A nanobody against a putative archaeal ribosomal RNA methyltransferase

A leucine in a loop just beyond a helix marked the centre of the binding site on the target, an archaeal putative ribosomal RNA large subunit methyltransferase H. Changes to a nanobody were tried in rounds, each compared with the baseline, the best design up to that point. All structures and all shifts in binding were computed, and none was verified experimentally.

Target sequence: MIKIAALGKIRDPHIKAVFEEYVKRLKTSIARVEIETVKDGKRLLKRLKKEDLVVVLDREGSCLSSVELAGFIREHMLTRDILFIIGGPEGLDEDLLKRADHRLSLSKMTFTSQMTCLILIEQLYRAFTIIKGGSYHR

Starting nanobody: QVQLQESGGGLVQAGGSLRLSCAASGNISSFDFVGWYRQAPGKEREFVAGILYGNLIYADSVKGRFTISRDNAKNTVYLQMNSLKPEDTAVYYCAARLESIRRTYWGQGTQVTVSS

Backbone model:
């Protein structure tokens, strides 16, 4: 099971529309992905389970290729729930950073939280096509 | 409580074949994931092959050589290993996951040794 917790809303209607297209594609793929907008990190922290694999998206984290991300997901998602946490405009709660099992970077570049959500969902879709052996990834 | 028991490991020459079995004490068709991992000496456990939500998935290193299947009537998962290489030498573990209770079950492992 893959879970995404976003600490902010996607307000741009164009970004939201593309994000929702990838959500739809994921629901019809081999993946089970749950997505939630969370109002604050303290509420999210209280709901985390010890066995959850917590991955914080952080520009200073490990920067993976699409193939490396697929390998990471394949290694962990089959036997654990993976929770990706995306910070809001005010960044990530210190206690969430402390709880994180991994810090992952999508790029050395800085993106808005809305763009980060979009890039993550596209990369998750790509990762599942790599795992299944599909042709979306070249 | 589910128990998983692997069998079918052993010593085989390179280019040979083995068939691993994983017998489950519960209903194998109810698991969201069933599959195989392996661990070579001094290395981390790695994914080999699995059935996730009814879809077959394979590690790149075994694709085309290994085939996973299951027999729901026998509550057994199989791993057919063909064209074996010395690099396939490892302890092979069966794993099964129920997402509804967030529980993963592991077998004790079976040794596969591929000699040159």
């Amino acid at each position: 099971m893959i879970k995404i917790a976003a600490l902010g809303k996607i307000r741009d209607p164009h970004i939201k529309a593309v994000f929702e297209e990838y959500v739809k594609r994921l629901k019809t793929s081999i993946a089970r992905v749950e997505i939630e907008t969370v109002k604050d990190g303290k509420r999210l922290l209280k709901r985390l389970k010890k066995e959850d694999l917590v991955v914080v998206l952080d520009r200073e984290g490990s920067c993976l290729s699409s193939v490396e991300l697929a390998g990471f997901i394949r290694e962990h998602m089959l036997t654990r729930d993976i929770l990706f946490i995306i910070g809001g405009p005010e960044g990530l709660d210190e206690d969430l950073l402390k709880r994180a099992d991994h810090r992952l970077s999508l790029s050395k570049m800085t993106f808005t939280s809305q763009m980060t959500c979009l890039i993550l969902i596209e990369q998750l879709y790509r990762a599942f096509t790599i795992i299944k052996g599909g042709s979306y990834h070249r | 409580q589910v128990q998983l028991q692997e069998s079918g490991g052993g010593l085989v020459q390179a280019g040979g074949s083995l068939r691993l079995s994983c017998a489950a004490s519960g209903n194998i068709s109810s698991f969201d994931f069933v599959g195989w991992y392996r661990q070579a000496p001094g290395k981390e456990r790695e994914f080999v092959a699995g059935i996730l939500y009814g879809n077959l998935i394979y590690a790149d290193s075994v694709k085309g050589r290994f085939t996973i299947s299951r027999d729901n009537a026998k509550n057994t998962v199989y791993l057919q290993m063909n064209s074996l290489k010395p690099e396939d030498t490892a302890v092979y573990y069966c794993a099964a996951r129920l997402e509804s209770i967030r529980r993963t079950y592991w077998g004790q492992g079976t040794q596969v040794t591929v000699s040159s």

Numbering is sequential along each chain and follows no antibody scheme. That leucine, target Leu78, initially lay against nanobody Phe33, Phe47, Leu52 and Ile57. Nanobody Tyr37, Thr104 and Trp106 surrounded the neighbouring target Thr79, while CDR3 arginines reached the target's Asp52 and Asp81.

The first round combined N55F, I57L, E99F and R102N, and was predicted to destabilize the complex greatly. No reliable pose emerged. In CDR3, Arg102 had formed salt bridges with target Asp52 and Asp81, which neutral asparagine cannot reproduce, but the two CDR2 changes or the loss of Glu99 could also have contributed.

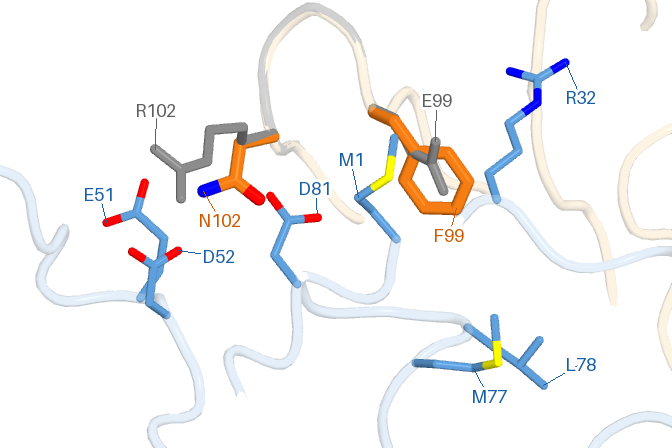
E99F and R102N overlaid on the earlier pose near target Met1, Asp52 and Asp81, with old side chains gray, new ones orange and target residues blue. Here and below, any dashes link polar atoms that lie close in one sampled model; the text follows the consensus of the predictions, so the two can differ.

D32T with R97K was strongly disfavored by the calculation, and the binding mode was uncertain. Asp32 in CDR1 had paired with target Arg32. Arg97 in CDR3 had paired with target Asp81 and hydrogen-bonded to the Thr79 backbone. Threonine removed one charge, and lysine kept the other but lacked arginine's broad hydrogen-bonding group.

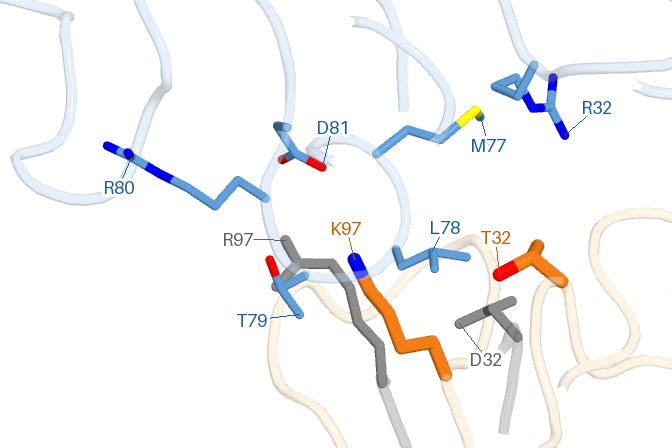
R97K and D32T near target Arg32, Thr79 and Asp81.

Round three introduced F33V, L52G, Y53F and R97G, a set predicted to be highly deleterious. It could not be placed with confidence. Two side chains against target Leu78 shrank and the arginine beside target Asp81 vanished, which plausibly stripped away too much of the interface.

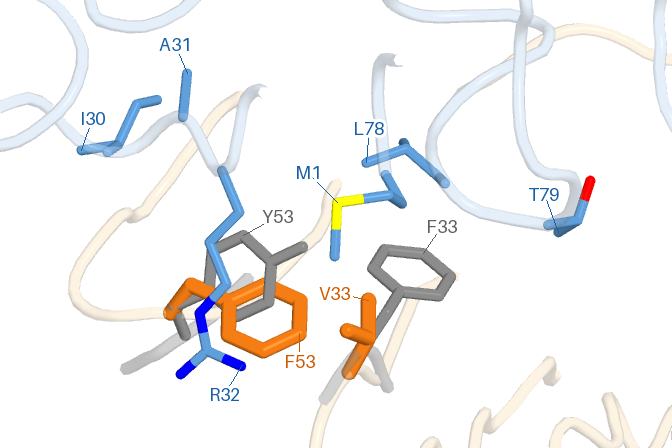
Y53F and F33V overlaid on the earlier pose near target Ile30, Arg32 and Leu78.

F33Y and Y53R together were predicted to strengthen binding, and the pair entered the baseline. Tyr33 in CDR1 kept the contact with target Leu78 and added Thr79. In CDR2, Tyr53 had rested on target Ile30 and Arg32, whereas Arg53 hydrogen-bonded to the Ile30 backbone and still lay along Arg32. These gains may have outweighed the pairing of like charges, although neither change was isolated.

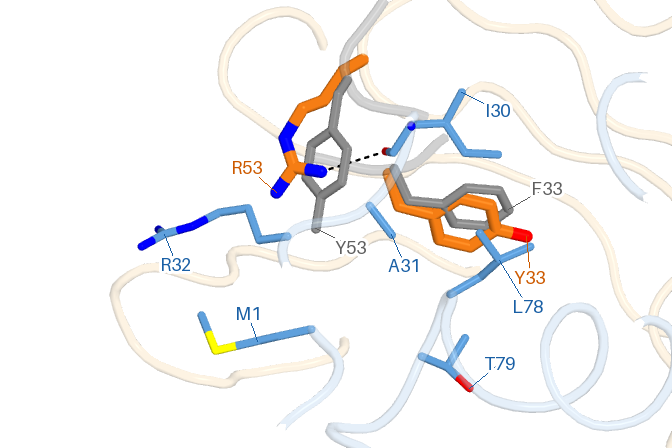
Y53R and F33Y near target Ile30, Arg32, Leu78 and Thr79.

Next came N55E with R102Y, which was predicted to be harmful. Nanobody Glu55 touched target Ile30 much as asparagine had. Tyr102 lay against target Lys49 and Asp81 but lost both salt bridges, suggesting that they were worth more than relief from the nearby positive target residues Lys3 and Lys49.

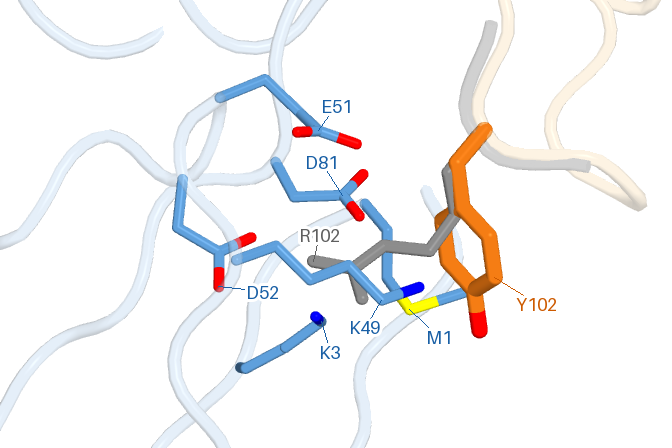
R102Y near target Lys49, Asp52 and Asp81.

In round six, R97M and R102D were predicted to weaken binding severely. The model gave no dependable arrangement. Both CDR3 arginines facing target Asp81 were gone, and the new aspartate would probably have been repelled by the target's acidic pair.

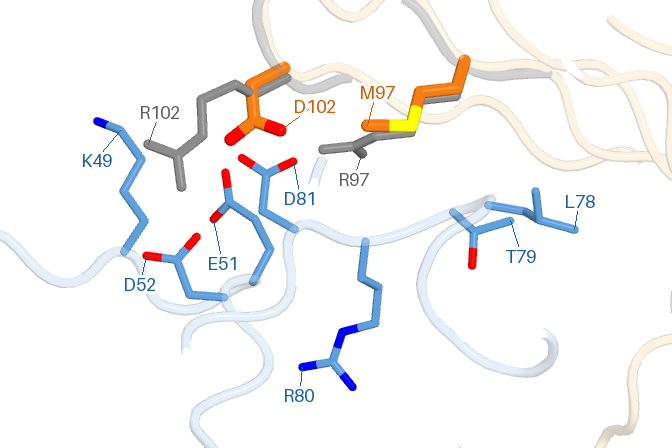
R102D and R97M overlaid on the earlier pose near target Asp52, Thr79 and Asp81.

The combination of L52I, R53L, A59I and R97A was heavily disfavored by the calculation. Its pose was unresolved. Leucine and alanine could not supply the polar side-chain bonds that nanobody Arg53 and Arg97 had made, though the reshaping at position 52, beside target Leu78, and at the peripheral position 59 may also have mattered.

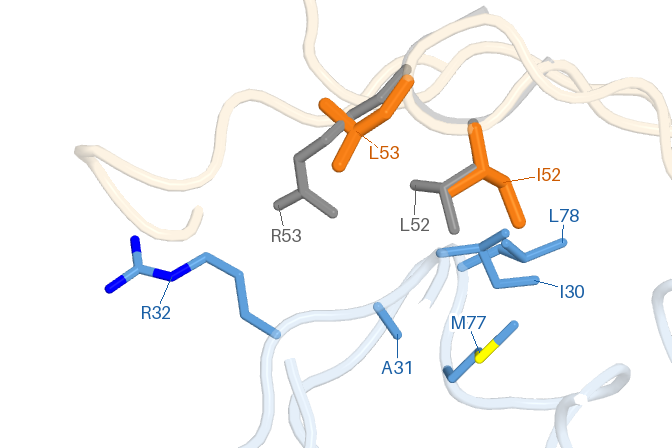
R53L and L52I overlaid on the earlier pose near target Ile30, Arg32 and Leu78.

I57A, made alone in CDR2, was predicted to stabilize the complex greatly and was carried forward. Isoleucine had pressed on target Arg74 and Ile131, which alanine only grazed. The surroundings shifted: nanobody Tyr33 gained target Met77, Tyr37 gained Leu78 and Arg53 gained packing on Ile30, while Phe47 and Leu52 left Leu78. Removing a rigid, β-branched side chain may have let the surfaces settle differently.

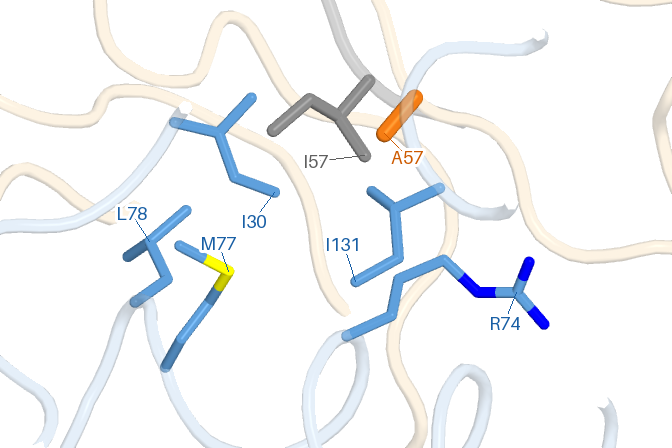
I57A near target Arg74, Leu78 and Ile131.

Round nine paired Y58I with T104N and was predicted to be deleterious. The backbone hydrogen bond between CDR2 position 58 and target Arg74 disappeared. In CDR3, Thr104 had bonded to the backbone of both target Leu78 and Thr79, whereas asparagine reached only Thr79. Either loss could account for the result.

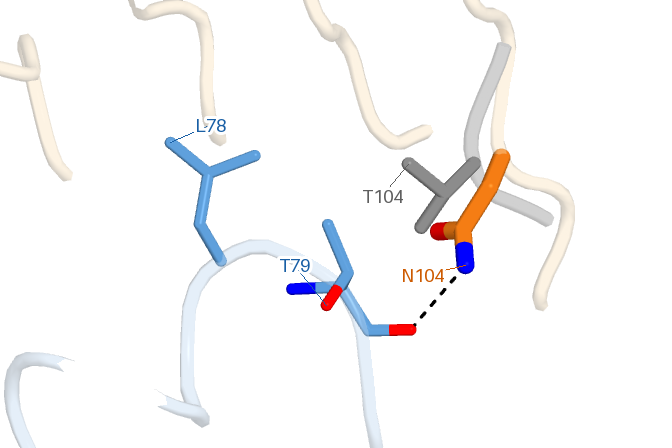
T104N beside target Leu78 and Thr79.

The single reversion Y33F was predicted to be very harmful. In this baseline, nanobody Tyr33 hydrogen-bonded to the target Ile30 backbone and lay on Met77 and Leu78. With phenylalanine the pose became uncertain, suggesting that this particular arrangement depended on the hydroxyl group.

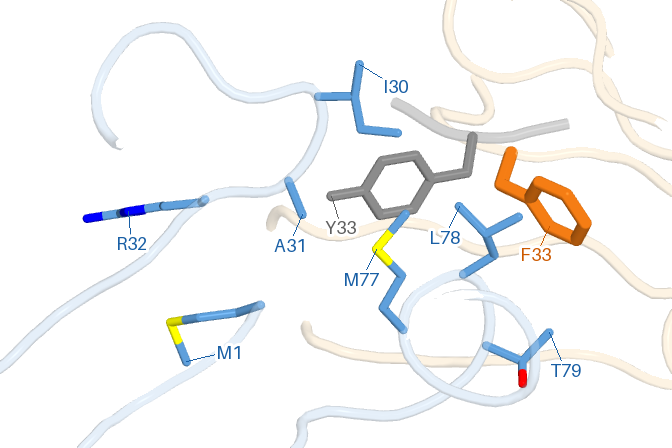
Y33F near target Ile30, Met77 and Leu78.

L52Y, also tried alone, was predicted to destabilize the complex substantially. Nanobody Leu52 had rested on target Met77, and no trustworthy pose was found with tyrosine. The larger ring may not have fitted among its neighbours in this baseline.

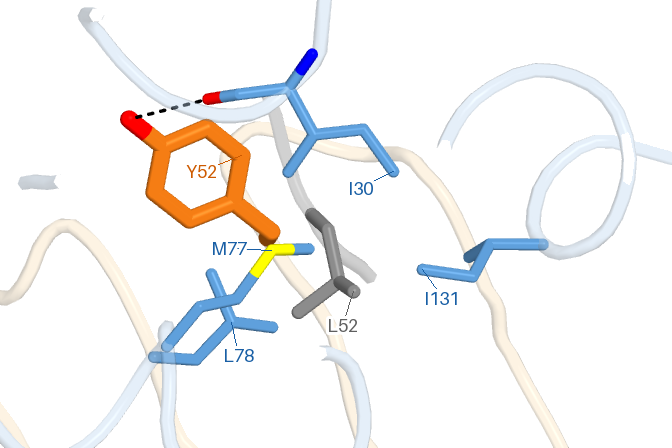
L52Y near target Ile30, Met77 and Leu78.

In round twelve, G35Q was predicted to weaken binding markedly. Glutamine at this CDR1 position reached target Leu78, which glycine had scarcely touched. However, framework Tyr37 and Phe47 lost their hydrogen bonds to target Glu75, and Tyr37 left Thr79. The added bulk probably displaced the framework.

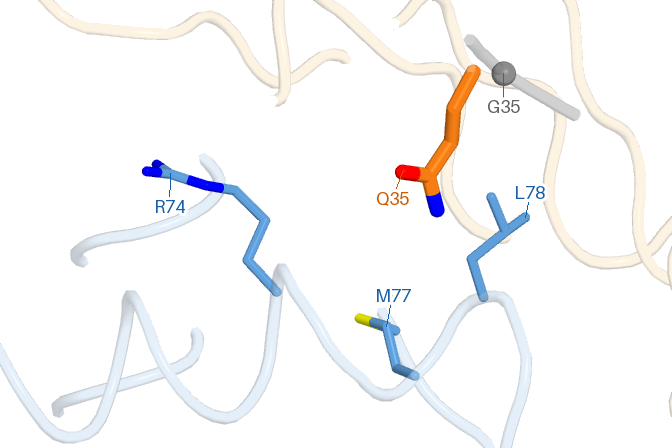
G35Q near target Arg74, Met77 and Leu78.

L56R with T104R was strongly disfavored by the calculation. Nanobody position 56 stayed peripheral. Arg104 retained the bond to target Thr79 but lost that to Leu78 and brought a positive charge close to target Arg80. Nanobody Arg97 also lost its hydrogen bond to Thr79 and its packing on Arg80, consistent with crowding or repulsion.

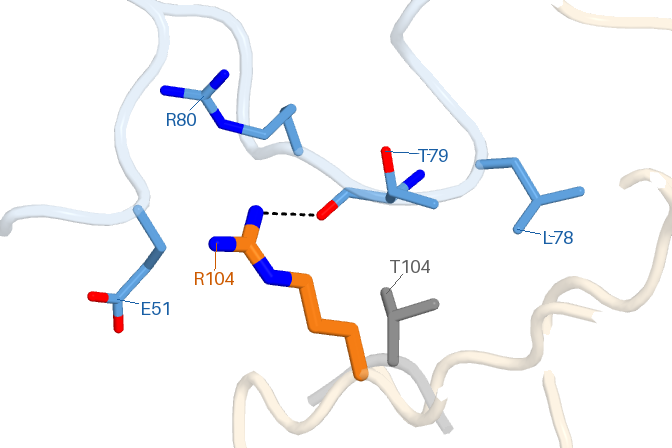
T104R near target Leu78, Thr79 and Arg80.

E99I and T104I in CDR3 were together predicted to be highly deleterious. No convincing pose remained. Glu99 had hydrogen-bonded to the backbone of target Met1, and Thr104 to that of Leu78 and Thr79. Isoleucine shares threonine's branching but has no polar side-chain group to offer at either position.

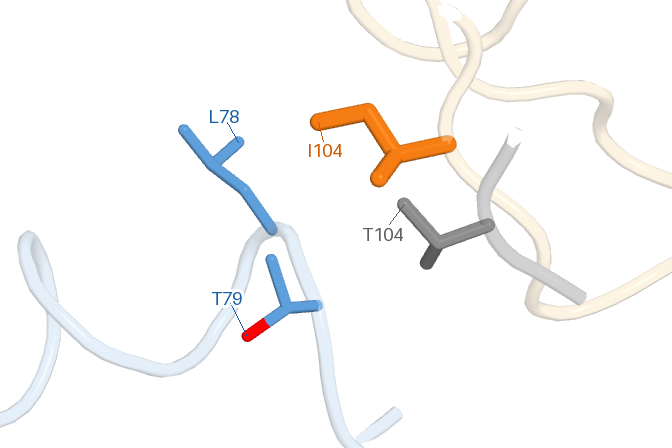
T104I beside target Leu78 and Thr79.

Round fifteen brought together Y33F, L52Y, A57L and L98D, which were predicted to be beneficial and became the baseline. Nanobody Tyr52 spanned target Ala31, Met77 and Leu78, where leucine had packed only on Met77. Phe33 gave up the bond to target Ile30 and covered Leu78 and Thr79, Leu57 contacted Leu78 and Ile131, and Phe47 returned to Leu78. Position 98 had no persistent target contact before or after.

Because Y33F and L52Y had each been disfavored alone, their effects evidently depended on context. Removing one hydroxyl may have made room for the other tyrosine, but the contributions of Leu57 and Asp98 could not be separated.

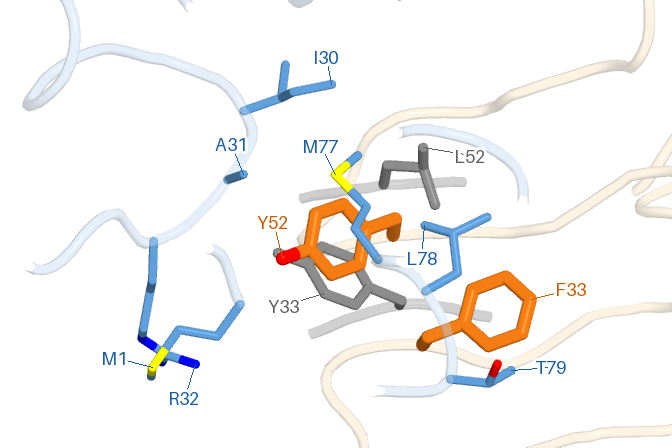
L52Y and Y33F near target Ala31, Met77, Leu78 and Thr79.

The set F33D, R53N, Y58T and R97H was predicted to weaken binding. Nanobody Asp33 formed a salt bridge with target Arg32, but Asp32 lost its own. Asn53 preserved the bond to target Ile30, and position 58 remained marginal. His97 merely brushed target Leu78, giving up arginine's hold on Thr79, Arg80 and Asp81. New polar contacts elsewhere apparently did not compensate for this and for the missing aromatic ring.

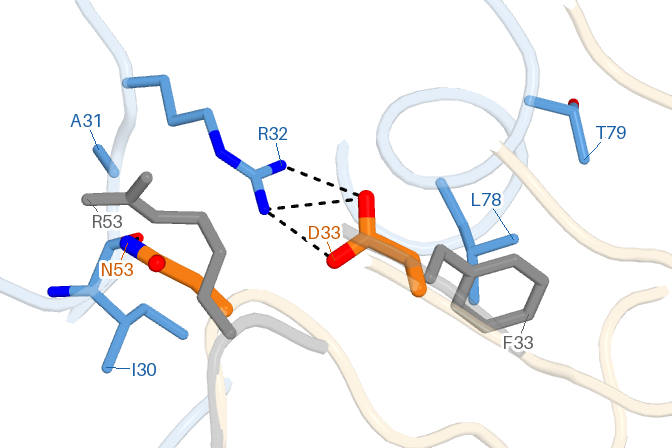
R53N and F33D near target Ile30, Arg32 and Leu78.

R53K with N55E was predicted to be harmful. Nanobody Lys53 lost the backbone bond to target Ile30 and hardly reached Arg32, while Glu55 still touched Ile30. The contacts of nanobody Asp32 with target Arg32 and of Glu99 with Met1 also disappeared. Positive charge alone thus seemed insufficient at position 53, although the glutamate may have shared responsibility.

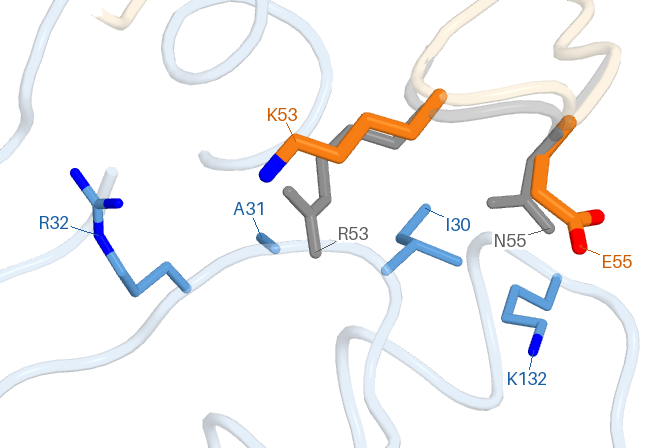
R53K and N55E near target Ile30, Arg32 and Lys132.

The best design overall came from round fifteen. It differed from the start by L52Y, Y53R, I57L and L98D, had a confidently modelled interface and was predicted to bind much more strongly.

Final nanobody: QVQLQESGGGLVQAGGSLRLSCAASGNISSFDFVGWYRQAPGKEREFVAGIYRGNLLYADSVKGRFTISRDNAKNTVYLQMNSLKPEDTAVYYCAARDESIRRTYWGQGTQVTVSS

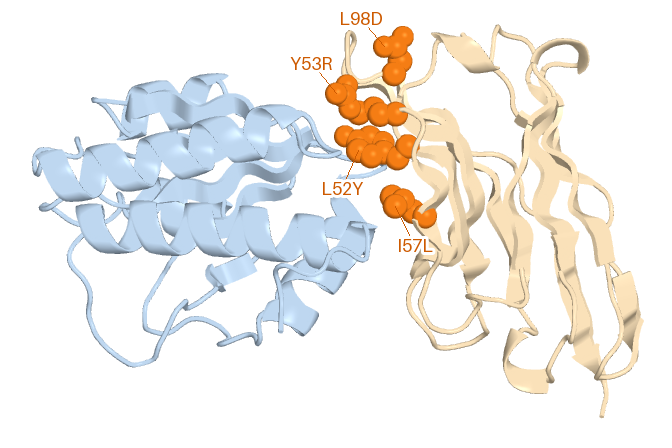
The final complex, with the target pale blue, the nanobody pale orange and side chains differing from the start as orange spheres.

The predictions favored a binder that enclosed target Leu78 with aromatic and aliphatic side chains, here Phe33, Phe47, Tyr52 and Leu57. Positions 33, 52 and 57 were best chosen together, since Tyr33 and Leu52 suited a design with Ala57, whereas Phe33 and Tyr52 were favored only in the set containing Leu57 and Asp98. Glycine at position 35 appeared to leave room for the framework to meet target Glu75 and Thr79.

Around this core, the calculations favored hydrogen bonds to the target backbone, from nanobody Arg53 to Ile30, Glu99 to Met1, and Arg97 and Thr104 to Thr79. They also favored matched charges, with nanobody Arg97 and Arg102 facing the target's acidic patch at Asp52 and Asp81, and Asp32 and Glu99 facing target Arg32. Every variant replacing Arg97, Arg102 or Thr104 was disfavored, though always in company with other changes. On these predictions, a designer would avoid losing those three side chains, adding bulk at position 35, placing positive charge beside target Arg80, or altering one residue around Leu78 without considering its neighbours.